# Side-chain replacements in a minibinder against UvrY

The target was the response regulator UvrY.

Target sequence: MKKSIVIVDDHILIAKALEGIIGNFNEFEVIYVCENGKDLIQKFEEGNAIPDIILLDISMPIMDGFETAVWLTKNHPGIKIMALSMQGDDNSVIKMIKSGAKGYLLKNTHPRDLETALTRLNSDGFFYPDWASKIIFTNLNKETESEIVVKISDREKEFLKYTVTELSYKEIADRMCCSPRTVESYRDQLCEKLDLKTRVGLAVFAIKNGFAN

Starting minibinder sequence: SGRKARMIEQAYVFMAEEGAALGPDAAKKAARVERKTRKILKDAAEKGKTDKELALDLAALVEEVKADPTLLTEERKILTVTVNQIIIIVAQ

Here is the predicted structure of the unmutated complex.
């Protein structure tokens, strides 16, 4: 039995070319094409067949395309989502995977590689080319470091904004509507959390990490 | 772009190799489709056609190949796949 595919892509000529290419794969068939996520939802609500696989365009506006993947994951978790993109930027790859995509490809992937990717997605439950796997691995390391790195409160963030100025701690306290003792507590807590010793160290940290200019 | 041109040339090489593997008649048919594709690309460049207009001209070639009763099943498969691949490259 052939596995059913729906293509969701607002570029009709690319969708038709993909349909033509996939039509030559023995294990797969395209059952219909949707021009966007709203069209897909409408077709499902009208009682059209639910596919085994969706090829989902990632070049659509990020919120609309990503919302489609989230909706599918919530409402039809049995569908395997293969994201398609014009280019593989780190943020789009990561966000699609977090939205529930199980595979990721470039739209210009060679037909032989597309057939292999669909076969692997169907048999293994996922498929990522080497370049996407590298992005995923790098992102896992970043999130691990971020989760280990210190929580900085909103008041501490406000204090960091003033650390780069010539304001004294007393003047900072006036700006923040608190006591100088409270400002010194923010300094001490940040120094401990960040393993820093001086206001200069805090100012450098604030600039490097986007808390101040 | 230079990248698009290289990808298109790679698609022609693939079609020629697959055609040759099927035999001399298939190789001639692959060469004919390549010539038609090159003419479409050349005409589009000379006339200043958009990528969409070019993709539509290539889509018409796909339909011509699909409808050609002289093609064997495997020949039709190779030729349509290659022209469809070129459509994706030019429409990007």
């Amino acid at each position: 039995m052939k596995k059913s595919i729906v293509i969701v892509d607002d570029h009709i000529l690319i969708a038709k070319a993909l349909e033509g290419i996939i039509g030559n794969f023995n294990e797969f068939e395209v059952i219909y094409v949707c021009e966007n996520g709203k069209d897909l939802i409408q077709k499902f609500e009208e009682g059209n067949a639910i596919p085994d696989i969706i090829l989902l365009d990632i070049s659509m506006p990020i919120m609309d395309g990503f919302e489609t993947a989230v909706w599918l994951t919530k409402n039809h978790p049995g569908i395997k989502i293969m994201a398609l993109s014009m280019q593989g930027d780190d943020n789009s790859v990561i966000k699609m995977i977090k939205s529930g995509a199980k595979g990721y490809l470039l739209k210009n992937t060679h037909p032989r590689d597309l057939e292999t990717a669909l076969t692997r997605l169907n048999s293994d439950g996922f498929f990522y080319p080497d370049w996407a796997s590298k992005i995923i691995f790098t992102n896992l390391n970043k999130e691990t470091e971020s989760e280990i790195v210190v929580k900085i409160s909103d008041r501490e963030k406000e204090f960091l904004k003033y650390t780069v100025t010539e304001l004294s701690y007393k003047e900072i306290a006036d700006r923040m509507c608190c006591s100088p003792r409270t400002v010194e507590s923010y300094r001490d807590q940040l120094c401990e959390k960040l393993d820093l010793k001086t206001r200069v160290g805090l100012a450098v940290f604030a600039i490097k990490n986007g808390f101040a200019n | 772009s230079g990248r698009k041109a290289r990808m298109i040339e790679q698609a022609y090489v693939f079609m020629a190799e697959e055609g040759a593997a099927l035999g001399p008649d298939a190789a001639k048919k692959a060469a004919r489709v390549e010539r038609k594709t090159r003419k479409i690309l050349k005409d589009a460049a000379e006339k200043g056609k958009t990528d969409k207009e070019l993709a539509l001209d290539l889509a018409a070639l796909v339909e011509e190949v699909k409808a050609d009763p002289t093609l064997l099943t495997e020949e039709r498969k190779i030729l349509t796949v290659t022209v469809n691949q070129i459509i994706i490259i030019v429409a990007q």

All structures were predicted, and every binding outcome was computed from them rather than measured.

## 1. I88→K

The I88→K mutant was expected to bind far more weakly than the starting design, the first incumbent. In binder helix 4, I88 lay against target A17, L18, K107 and N108. With lysine, no reliable complex emerged, plausibly because this partly hydrophobic site could not accommodate a buried charge.

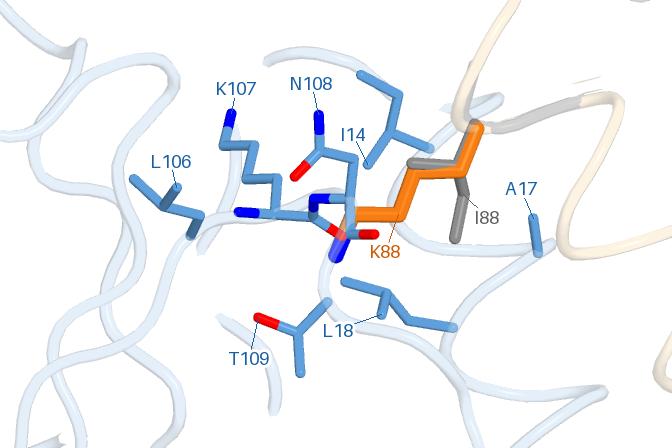
I88→K superimposed on the incumbent's pose near target A17, L18 and N108, with the old side chain gray, the new orange and target residues blue. Dashes in these pictures mark polar contacts in a single prediction; some don't hold up in repeat predictions, and the text doesn't count them.

## 2. Q92→Y

For Q92→Y, the prediction was reduced binding. The binder's terminal glutamine touched target M86 and hydrogen-bonded to N108. Tyrosine reached target K107 and bonded to the backbone of S85 and M86, but these gains apparently did not offset its bulk or the lost N108 bond.

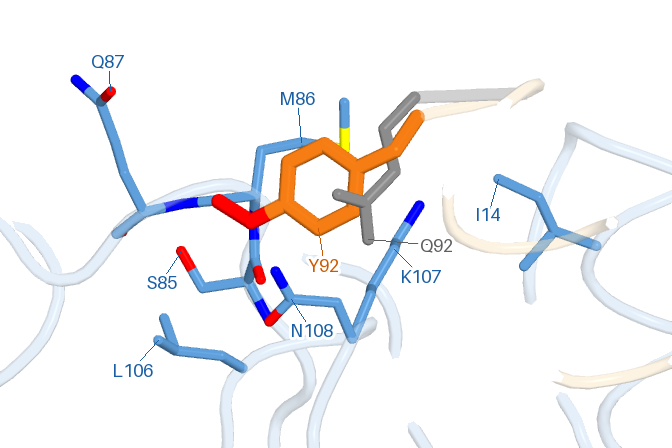
Q92→Y beside target S85, M86, K107 and N108.

## 3. L56→D and T80→Y

Relative to the incumbent, L56→D with T80→Y seemed to strongly disfavor the modelled complex. Binder L56 had contacted target L13, while binder T80 only grazed target N24. The mutant could not be placed reliably; a charge beside leucine or an oversized ring could each have been responsible.

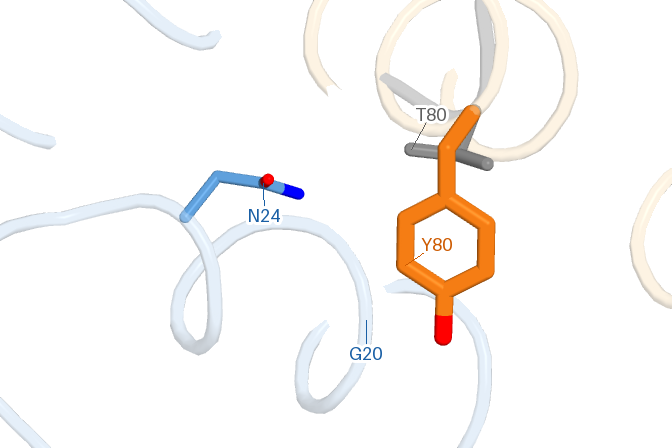
T80→Y beside target G20 and N24.

## 4. A44→I and N84→Y

In the predictions, A44→I with N84→Y appeared roughly neutral, and neither was retained. Binder position 44 made no persistent target contact in either form. Y84 kept target A17 and I21 and added G20, and binder Q85 reached target H110, without evident benefit.

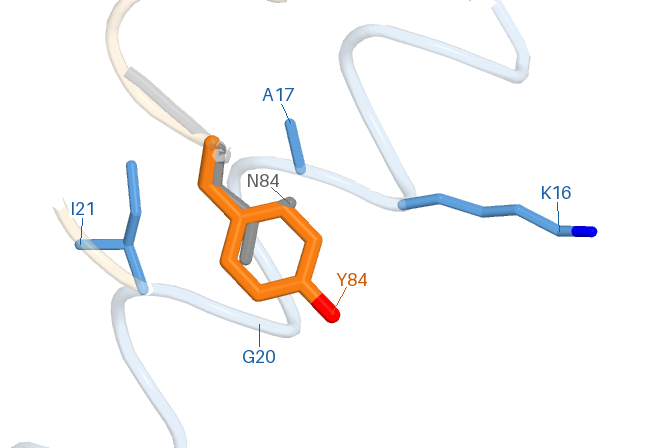
N84→Y beside target A17, G20 and I21.

## 5. I88→Y

The I88→Y mutant was expected to bind much less tightly than the incumbent. Isoleucine's contacts around target A17 and L18 gave way to an uncertain placement, suggesting too little room for an aromatic ring.

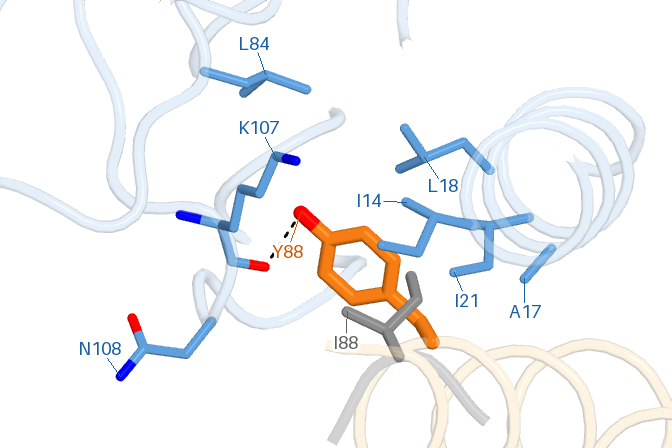
I88→Y among target A17, L18, K107 and N108.

## 6. N84→E, I88→W and Q92→L

For N84→E, I88→W and Q92→L together, the prediction was sharply reduced binding. The original residues contacted target A17, L18, I21, M86, K107 and N108, and no dependable arrangement replaced theirs. Tryptophan may have crowded the site, and leucine could not reproduce glutamine's side-chain hydrogen bonding.

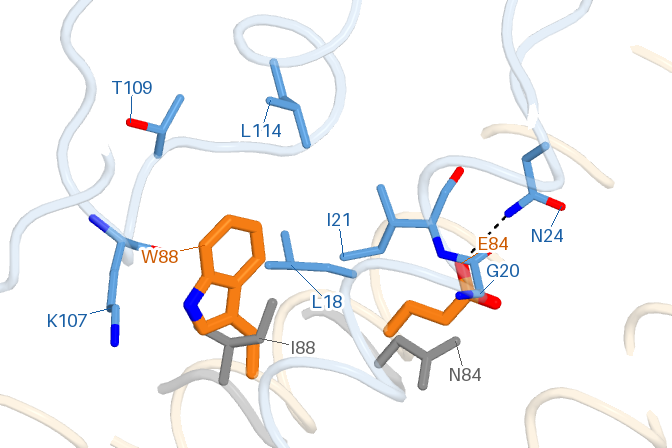
I88→W and N84→E near target L18, I21 and K107.

## 7. N84→L and I88→N

Against the incumbent, N84→L with I88→N seemed to make the predicted complex far less favorable. Both positions had touched target A17, but the mutant's orientation was unresolved. Leucine at binder position 84 apparently could not compensate for a polar amide facing target L18.

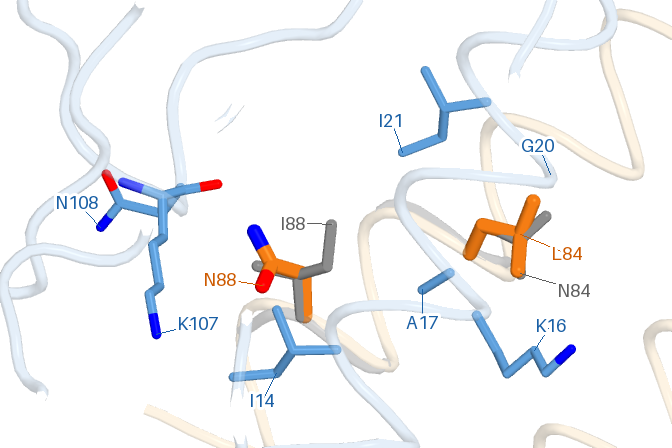
I88→N and N84→L superimposed on the incumbent's pose near target A17, I21 and N108.

## 8. Q85→S

As modelled, Q85→S appeared to compromise binding severely. Glutamine and serine both touched target P111, so the contacts did not explain the loss. The shorter side chain may have filled the space less completely.

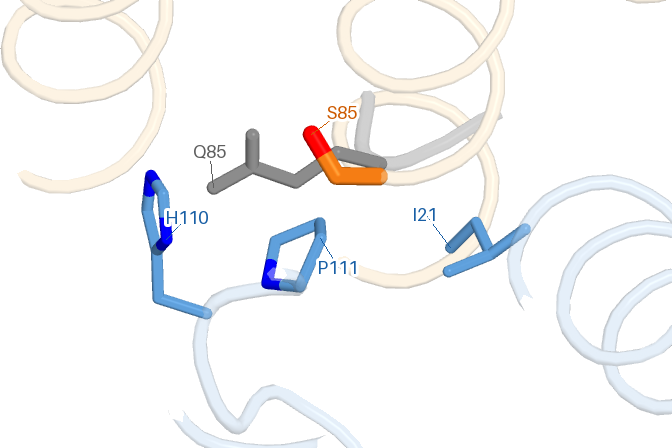
Q85→S beside target I21, H110 and P111.

## 9. N84→W

The N84→W mutant was expected to bind more weakly than the incumbent. Like tyrosine, tryptophan added target G20 to the existing A17 and I21 contacts. Its larger ring may have fitted less comfortably against this target helix.

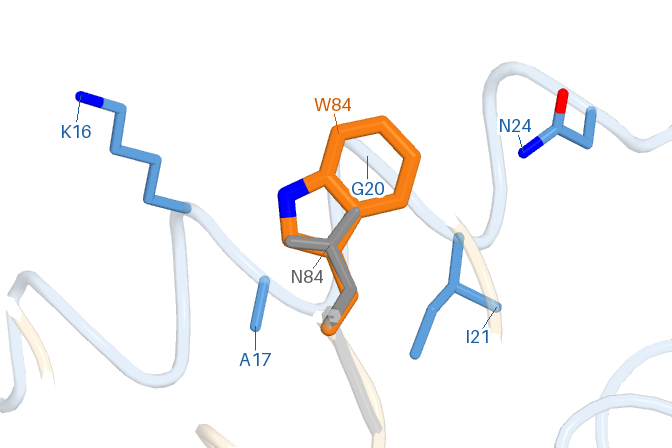
N84→W near target A17, G20 and I21, with the incumbent superimposed on the mutant's pose.

## 10. I88→W

For I88→W alone, the prediction was greatly reduced binding. No credible complex replaced the one holding isoleucine against target A17, L18, K107 and N108. As with tyrosine, excess bulk was a likely cause.

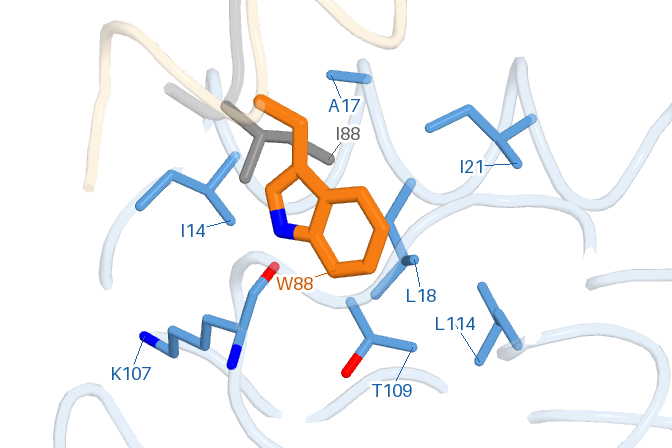
I88→W among target A17, L18 and K107.

## 11. F14→M, L56→Q and I88→S

Relative to the incumbent, F14→M, L56→Q and I88→S together seemed to strongly disfavor association in the model. Binder F14 had met target H110, L56 target L13, and I88 the site around target L18. The mutant had no well-defined position, perhaps through lost hydrophobic packing, although the individual effects were inseparable.

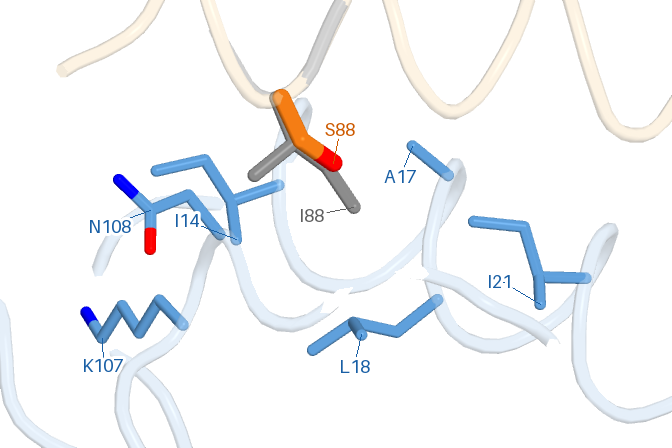
I88→S superimposed on the incumbent's pose near target A17, L18 and N108.

## 12. M7→E and K77→R

In the predictions, M7→E with K77→R appeared to compromise binding. Arginine preserved lysine's contact with target N24, and glutamate hydrogen-bonded to target N108, where methionine had rested. However, binder I88 lost its N108 contact and Q92 its N108 hydrogen bond, suggesting an unfavorable exchange.

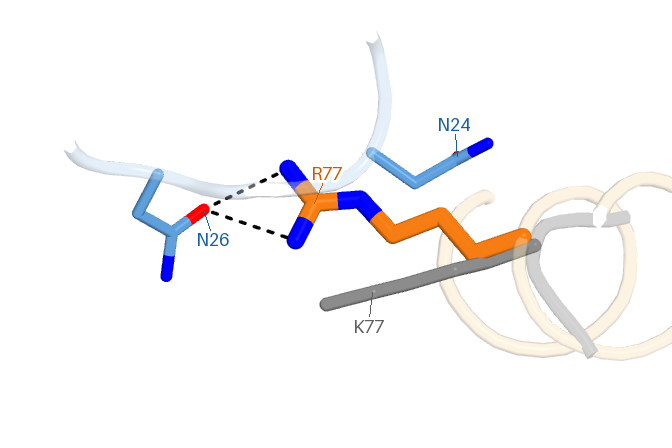
K77→R beside target N24 and N26.

## 13. K77→Y and V81→Y

The mutant carrying K77→Y and V81→Y was expected to bind far more weakly. Both original residues touched target N24, and valine also met target P111. The mutant's placement was uncertain, possibly because the rings kept binder helix 4 from approaching closely.

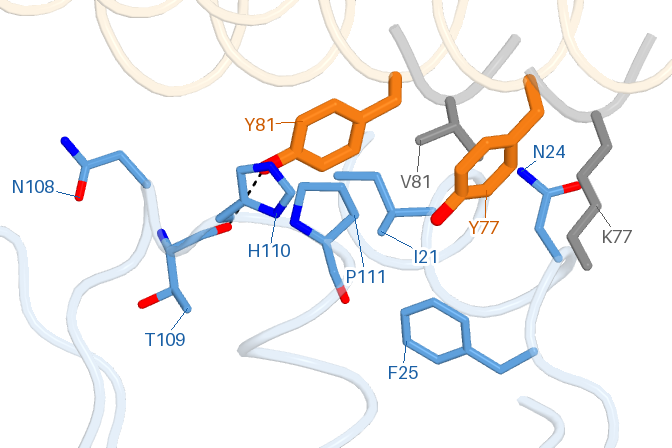
V81→Y and K77→Y near target I21, N24 and P111.

## 14. K52→E and A91→L

For K52→E with A91→L, the prediction was enhanced binding, and this mutant became the incumbent. Binder A91 had touched target I14 and used its backbone to hydrogen-bond to target H11. Leucine lost that bond but nestled against target H11, L13 and I14. Binder position 52 remained marginal, brushing target L13 and now H11. Fuller hydrophobic coverage was a plausible explanation, although neither replacement was tested alone.

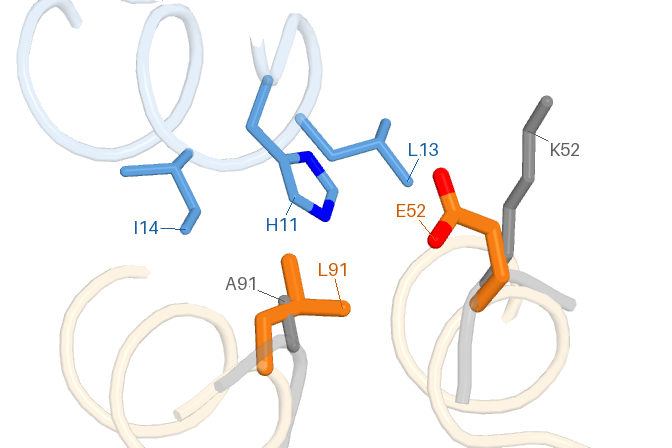
A91→L and K52→E beside target H11, L13 and I14.

## 15. F14→D, N84→E and Q85→H

Relative to the new incumbent, F14→D, N84→E and Q85→H together seemed to favor the modelled complex, and all were carried forward. Binder F14 had lain against target H110 and R112; aspartate instead hydrogen-bonded to H110. Binder E84 retained target A17 and I21, added G20 and bonded to the I21 backbone. Binder H85 kept target P111, added H110 and bonded to the N108 backbone, while binder V81 gained target I21. Better polar pairing may have contributed, but no single replacement could be credited.

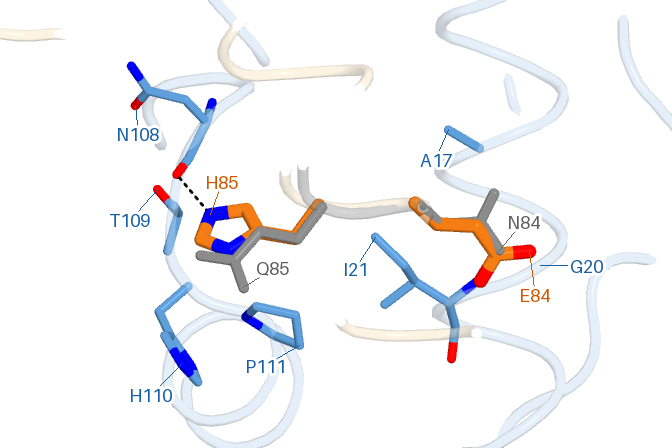
Q85→H and N84→E near target I21, N108, H110 and P111.

## 16. V81→N

As modelled, V81→N appeared to boost binding, and it joined the incumbent. Asparagine preserved valine's contacts with target I21, N24 and P111 while adding a hydrogen bond to N24. Binder T80 and K77 gained bonds to target N24 and N26, respectively. This polar network apparently outweighed binder E84's loss of its target G20 contact and I21 backbone bond.

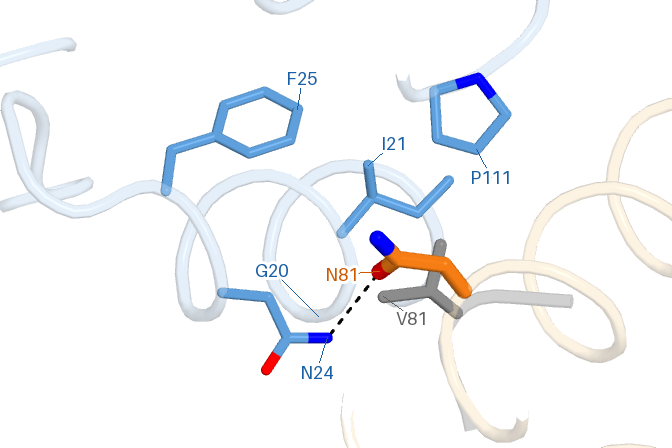
V81→N beside target I21, N24 and P111.

## 17. E52→S, I88→N and L91→A

The mutant combining E52→S, I88→N and L91→A was expected to bind far more weakly than the incumbent. Binder E52 had by then settled against target L13, and I88 and L91 covered the nonpolar stretch from target L13 to L18. No trustworthy complex was obtained, consistent with the loss of that packing.

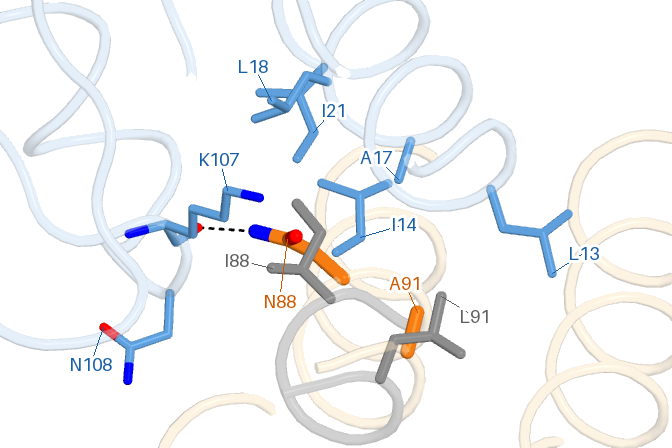
I88→N and L91→A near target L13, I14, A17 and L18.

## Final design and target preferences

Mutant 16 was the best overall, with far better predicted binding than the start and a confidently modelled interface. It carried F14→D, K52→E, V81→N, N84→E, Q85→H and A91→L.

Final sequence: SGRKARMIEQAYVDMAEEGAALGPDAAKKAARVERKTRKILKDAAEKGKTDEELALDLAALVEEVKADPTLLTEERKILTNTVEHIIIIVLQ

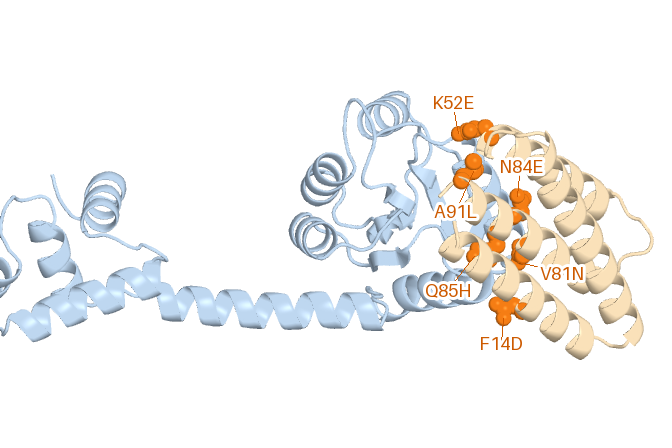
The final complex, with the target pale blue, the binder pale orange and side chains differing from the start as orange spheres.

The predictions favored an interface carried by binder helix 4, with aliphatic residues facing the target's nonpolar helix: isoleucine at 88 against A17 and L18, and leucine at 91 against L13 and I14. Nearby, they favored hydrogen-bonding groups, most clearly a compact asparagine at binder position 81 facing target N24. Binder D14, E84 and H85, facing target H110, I21 and N108, were supported only as a set, and L91 only alongside E52.

The predictions argued against charged, polar or aromatic residues at binder position 88, serine at 85, tryptophan at 84, tyrosine at 92 and paired tyrosines at 77 and 81. Overall, they favored side chains matched to the local space and polarity over those that merely reached more of the target.